Mutating a nanobody against an Oceanospirillales toxin

The target was a toxin from an Oceanospirillales bacterium: MPSFKPIRIADPATRDLQAIAEYTASEWGVKQKESYLNLIKQSFKSLSRSGNIGKKRDEIASELYSYSVKKHVVFFRETKKEFLIIRVLHTRMDMEKQF

The starting nanobody, numbered sequentially rather than by an antibody scheme: QVQLVESGGGLVQAGGSLRLSCAVSGRPLSRFAMGWFRQAPGKEREFVAGISSSGSTTYVADSAKGRFTISRDNAKNSVYLQMDSLKPEDTALYYCAASEILIDSKKLRDFFMDYWGQGTQVTVSS

All structures and mutation effects here were inferred from computer predictions, not measured.

Step 1 was F112L, in the binder's CDR3 loop. My guess from the prediction was that it strengthened binding. F112 had rested against target I9, T14 and L17, and the smaller leucine kept only I9. However, binder F111 gained contact with target Q18 and A21, and binder S105 formed a hydrogen bond to target D11. Less bulk may have let the neighbouring residues settle against the target helix. This became the baseline.

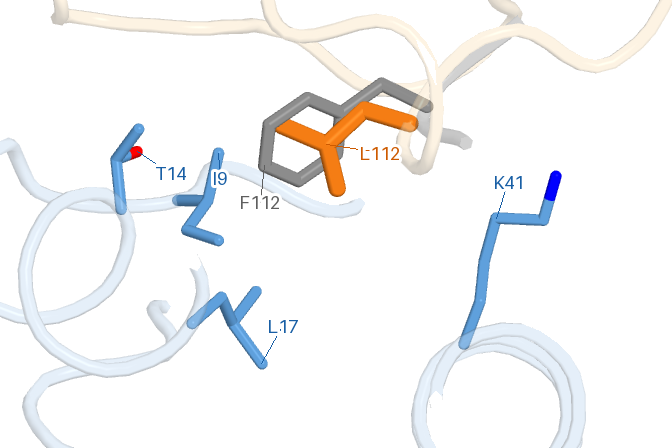
F112L, with the old side chain in gray, the new one in orange and target I9, T14, L17 and K41 in blue. Dashes in these pictures mark polar contacts in a single prediction; the description keeps to bonds found in a majority of the models.

In step 2, the D104S mutation compromised predicted affinity. The aspartate had lain against target R8 and A10, with a salt bridge to R8 and a backbone hydrogen bond to I9. Serine still bonded to the I9 backbone but had no charge to pair with R8, and binder S105 lost its bond to target D11. D104 stayed.

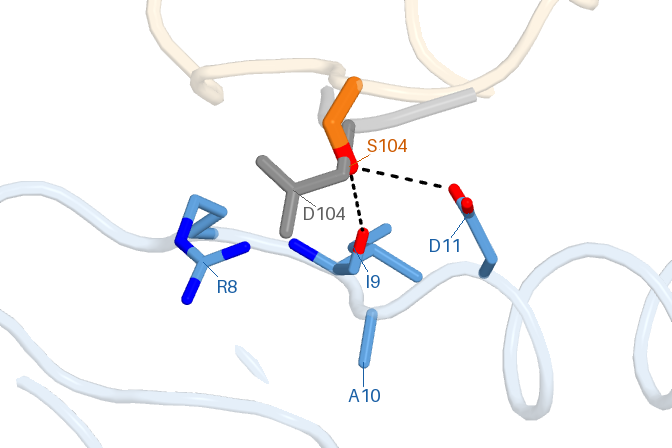
D104S beside target R8, I9, A10 and D11.

Summary for step 3, L102W with I103V and D104S: a large predicted setback. Binder L102 had contacted target P6 and R8 and paired its backbone with I7 and I9, whereas tryptophan kept only the I7 bond. Binder V103 gained contact with target I9, but S104 gave up the salt bridge, and the contacts gained in step 1 disappeared. The pairing with the target strand seemed to have frayed, and all three mutations were dropped.

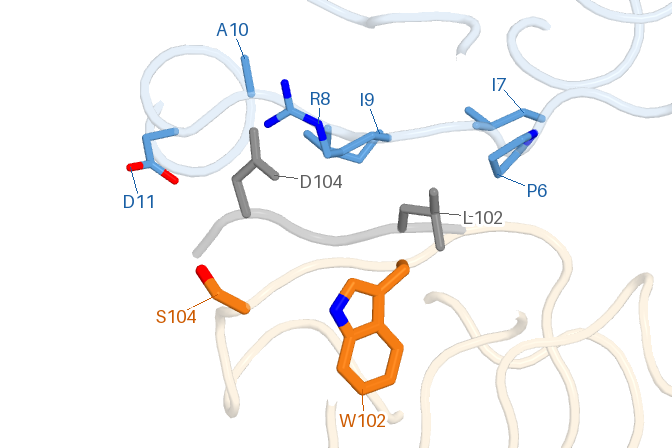
L102W and D104S along target residues P6 to D11.

With F111I and L112Y in step 4, the binder was predicted to rank far below the baseline. F111 had covered a helical patch formed by target L17, Q18, A21 and L37, while binder L112 had touched target I9. The variant could not be placed reliably, so there were no new contacts to show which mutation did the damage. Neither was kept.

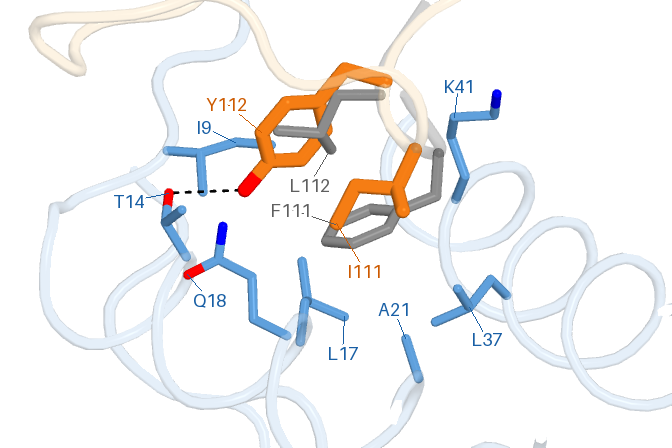
F111I and L112Y near target I9, L17, Q18, A21 and L37.

Step 5 was F111N alone, which sharply reduced modelled binding. Again no trustworthy arrangement of the complex emerged. A small polar amide is probably a poor substitute for a phenyl ring against target L17, A21 and L37. F111 stayed.

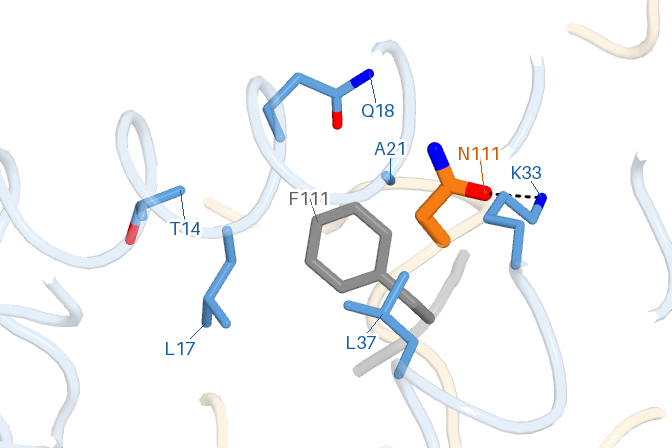
F111N with target L17, Q18, A21 and L37.

Step 6 was D104P. Put simply, the binder was expected to stick less tightly. Proline still touched target R8, but it has neither a charge nor a backbone NH, and both the salt bridge and the bond to target I9 went. As with serine, binder S105 also let go of target D11. The baseline stood.

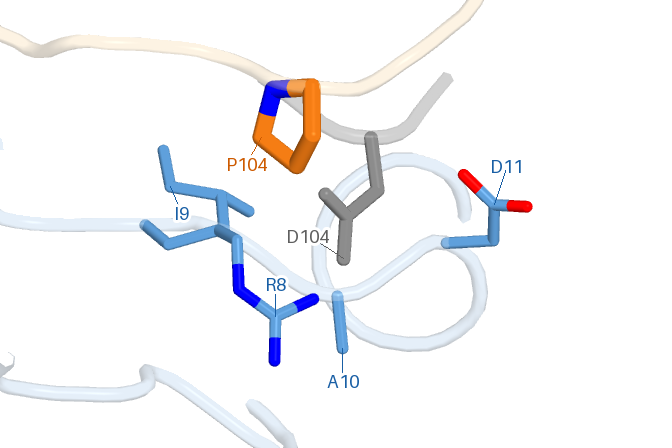
D104P beside target R8, I9, A10 and D11.

Step 7 combined I101L, D104R and S105P, and my reading of the prediction was that they strengthened binding. Binder L101 kept isoleucine's contacts with target I7, I9 and K41 and also reached F44. Binder R104 traded the aspartate's contacts for a salt bridge with target D11, while P105 lost serine's contacts with target D11 and T14. Elsewhere, binder R31, E100 and L102 gained packing against target F4, K45 and I7 respectively, and binder L112 left target I9. Fuller hydrophobic packing and the new charge pair may have outweighed the losses. All three mutations entered the baseline.

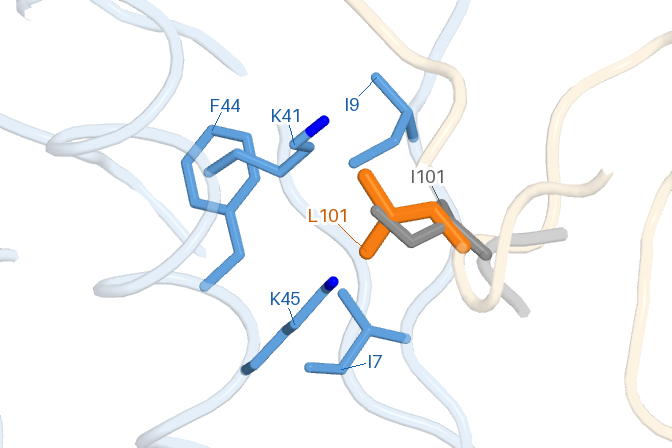
I101L among target I7, I9, K41, F44 and K45.

In step 8, the E100Y, F111I and D114W mutations severely compromised predicted affinity. Binder E100 had formed a salt bridge with target K45, and binder D114 with both K41 and K45. The variant had no dependable placement. Removing both acids that faced these lysines, along with the F111 ring, was a plausible cause, though their shares could not be separated. The set was discarded.

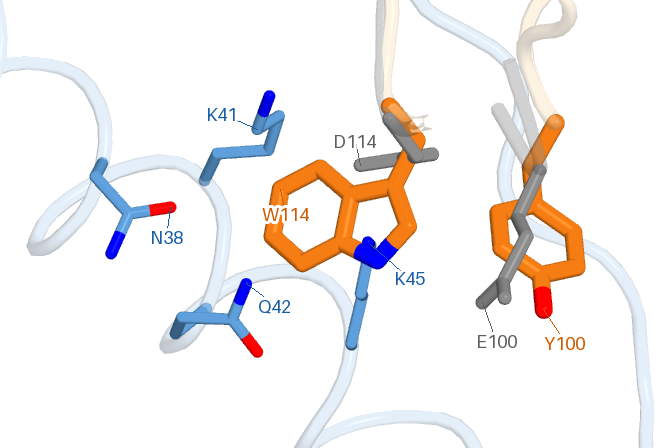
E100Y and D114W, laid onto the earlier design's pose, with target N38, K41, Q42 and K45.

Summary for step 9, L102W alone: a predicted setback. Tryptophan preserved the backbone bonds to target I7 and I9 and the contacts with P6 and R8, but lost leucine's packing against I7. The larger side chain found no new partner to offset that loss, and the baseline kept leucine.

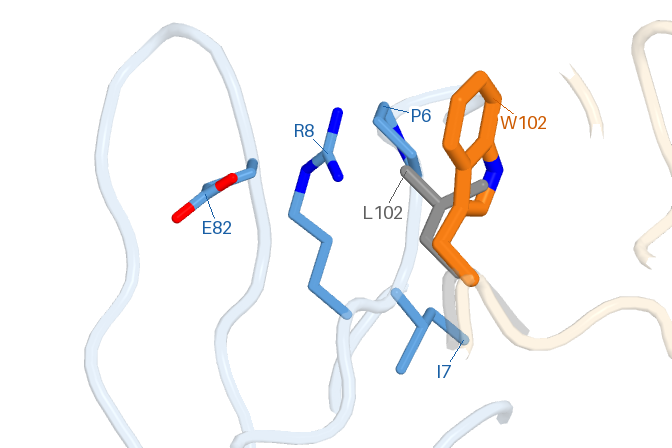
L102W near target P6, I7, R8 and E82.

With L102W and K107L in step 10, the binder was predicted to rank above the baseline. This time the tryptophan reached target F4 as well as P6 and R8, with its backbone bonds intact. Binder L107 lay against target D11 and T14 as lysine had, but no longer held a positive charge near target R15. Since L102W alone had fared worse, K107L made the difference, perhaps by relieving repulsion and letting the loop seat the tryptophan better. K107L was not tried alone. Both mutations were carried forward.

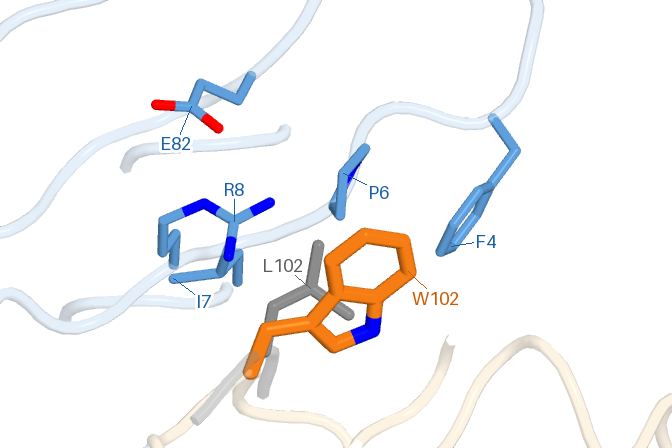
L102W near target F4, P6, I7, R8 and E82.

Step 11 was the reversion L101I, which reduced computed binding in this binder. Isoleucine held on to target I7, I9 and K41 but lost F44. The two side chains are equal in size, so leucine's branching farther from the backbone probably gave it the better fit. L101 stayed.

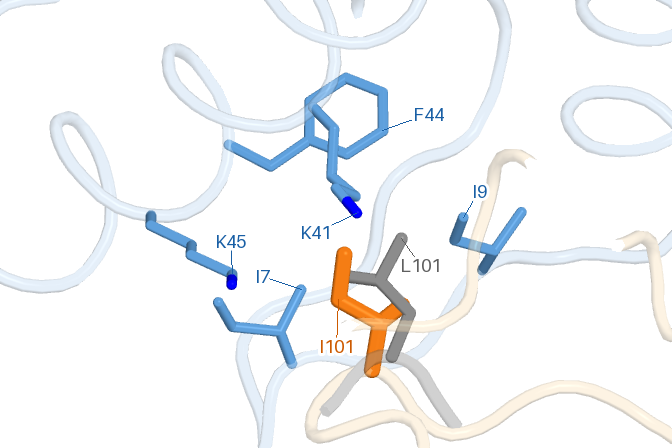
L101I among target I7, I9, K41, F44 and K45.

Step 12 combined L101I, I103R and F111G. Put simply, the binder was expected to stick far less tightly, and its position on the target was too uncertain to interpret. The mutations removed the leucine that reached target F44, put a charge where binder I103 had met target I9, and deleted the F111 side chain. Any of these could have contributed, and none was kept.

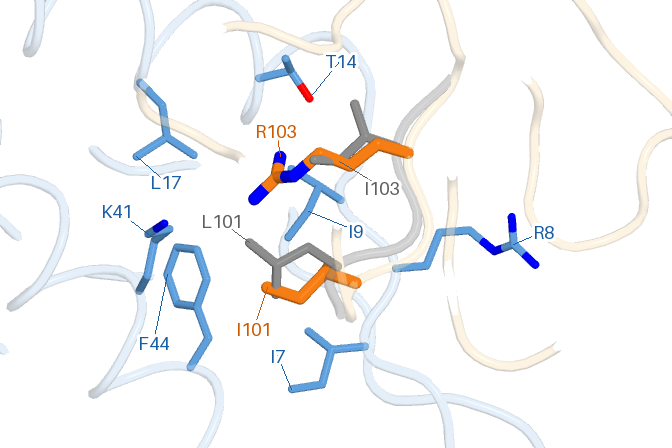
L101I and I103R, laid onto the earlier design's pose, with target I7, I9, K41 and F44.

Step 13 paired W102E with F111L, and my guess from the model was that they greatly weakened binding. Glutamate kept the backbone pairing and the contact with target R8 but lost F4 and P6. Binder L111 left target L17, Q18 and L37 to lie against A21, E22 and K33. The hydrogen bond from binder M113 to target K41 and the salt bridge from binder D114 to target K45 also broke, suggesting a wider loosening of the loop. The baseline was unchanged.

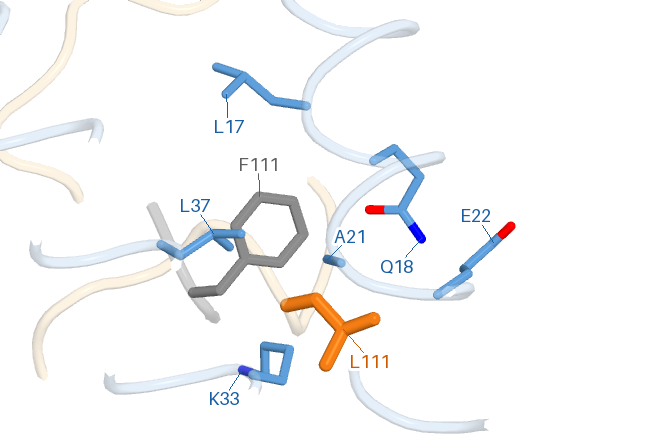
F111L with target L17, Q18, A21, E22, K33 and L37.

In step 14, the R104A and L112R mutations badly compromised modelled affinity. Alanine lost the salt bridge to target D11 and only grazed T14. Binder L112 had been making only glancing contacts, whereas arginine met target N38 and formed a backbone hydrogen bond to K41. The binder shifted on the target, and its L101 lost target I9. Either the missing charge pair or the long new side chain could have driven this, and both mutations were dropped.

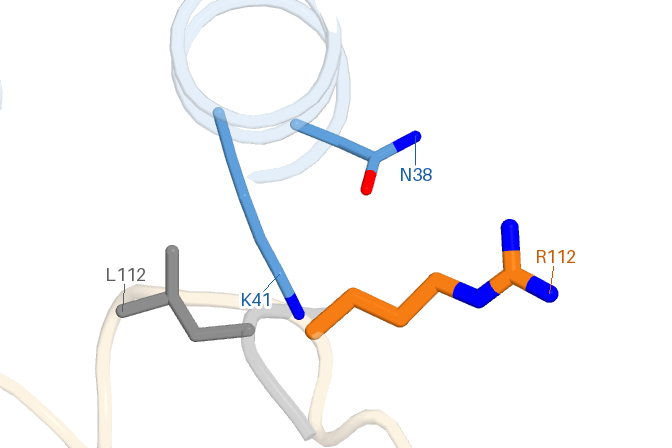
L112R near target N38 and K41, with the old binder laid onto the new pose.

Summary for step 15, F111L with L112I: a large predicted setback. Of the target patch that phenylalanine had covered, leucine retained only L37, while binder I112 settled against target E34 and N38. Binder W102 lost target F4, and binder L107 lost target D11. Staying hydrophobic at 111 and 112 was apparently not enough to hold the loop in place. The baseline stood.

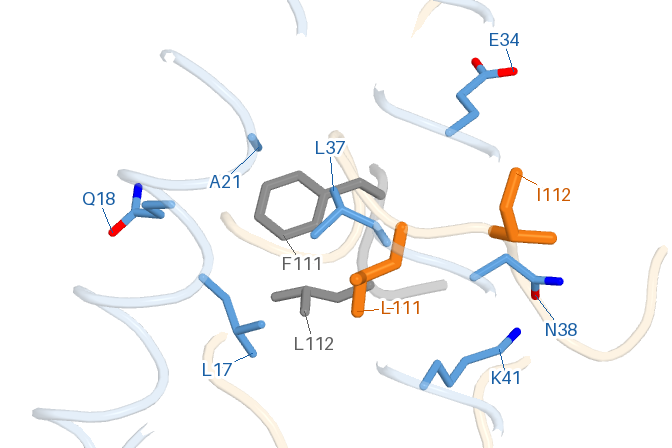
F111L and L112I with target L17, A21, E34, L37, N38 and K41.

With S54D in step 16, the binder was predicted to rank alongside the baseline. This CDR2 position had no lasting contact with the target as either serine or aspartate, which probably explained why the charge mattered so little. The mutation was not kept.

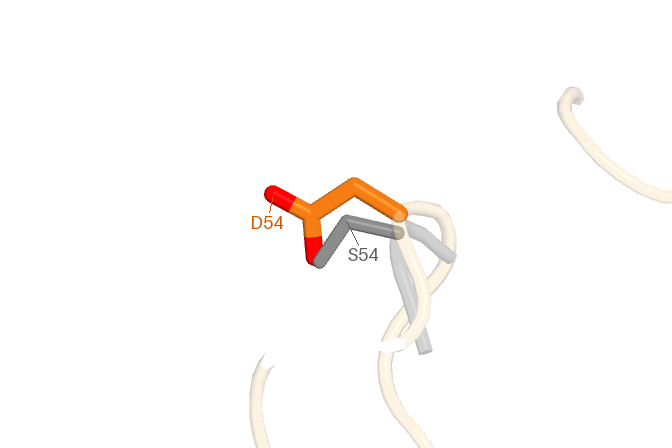
S54D, with no target residue close enough to be drawn.

Step 17 paired L107S with F111L, which strongly reduced predicted binding. Serine left target D11 and T14 for R8 and I9, hydrogen bonding to the I9 backbone. Binder L111 kept target L17 and Q18 but lost A21 and L37. Binder M113 and D114 again lost their respective links to target K41 and K45. Leucine seemed unable to span the patch as the ring had, though serine may have shared the blame. Neither mutation was kept.

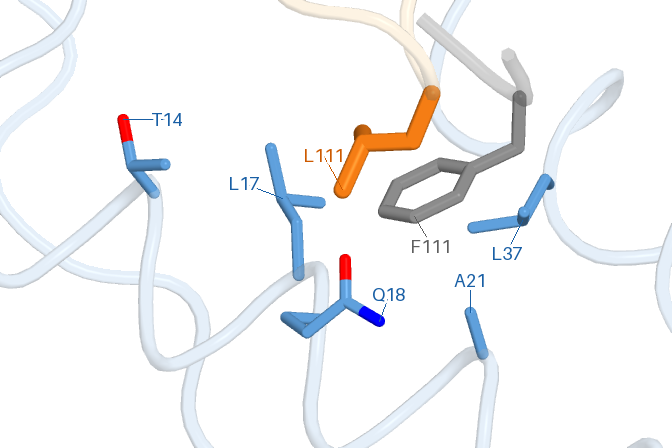
F111L with target T14, L17, Q18, A21 and L37.

The best design was the baseline from step 10, carrying I101L, L102W, D104R, S105P, K107L and F112L. It was predicted to bind far better than the starting nanobody, and its interface was modelled with confidence.

Its sequence: QVQLVESGGGLVQAGGSLRLSCAVSGRPLSRFAMGWFRQAPGKEREFVAGISSSGSTTYVADSAKGRFTISRDNAKNSVYLQMDSLKPEDTALYYCAASELWIRPKLLRDFLMDYWGQGTQVTVSS

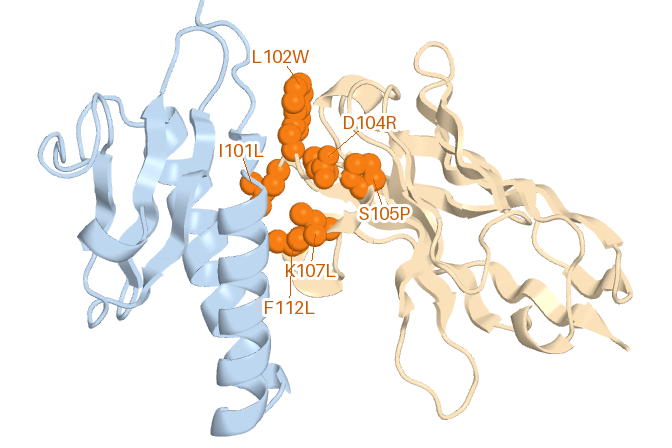
The whole final complex, with the target in pale blue, the binder in pale orange and the side chains that differ from the start as orange spheres.

The predictions favored an interface carried almost entirely by CDR3. Along the target strand, they favored leucine at binder 101 to reach target F44, a hydrophobic residue at 103 against target I9, and backbone pairing from binder 102 to target I7 and I9. Tryptophan at 102 was favored only together with leucine at 107, which removed a positive charge near target R15. On the helical face they favored phenylalanine at binder 111, spanning target L17, Q18, A21 and L37. Every variant without it fared far worse, although only asparagine was tested alone. Next door at 112, leucine did better than phenylalanine.

Around this core, the better designs had acids at binder 100 and 114 facing target K45 and K41, a backbone bond from binder M113 to target K41, and a salt bridge from binder 104, either aspartate to target R8 or, alongside L101 and P105, arginine to target D11. The predictions argued against replacing F111, returning to isoleucine at 101, leaving 104 uncharged or disturbing the backbone pairing with the target strand.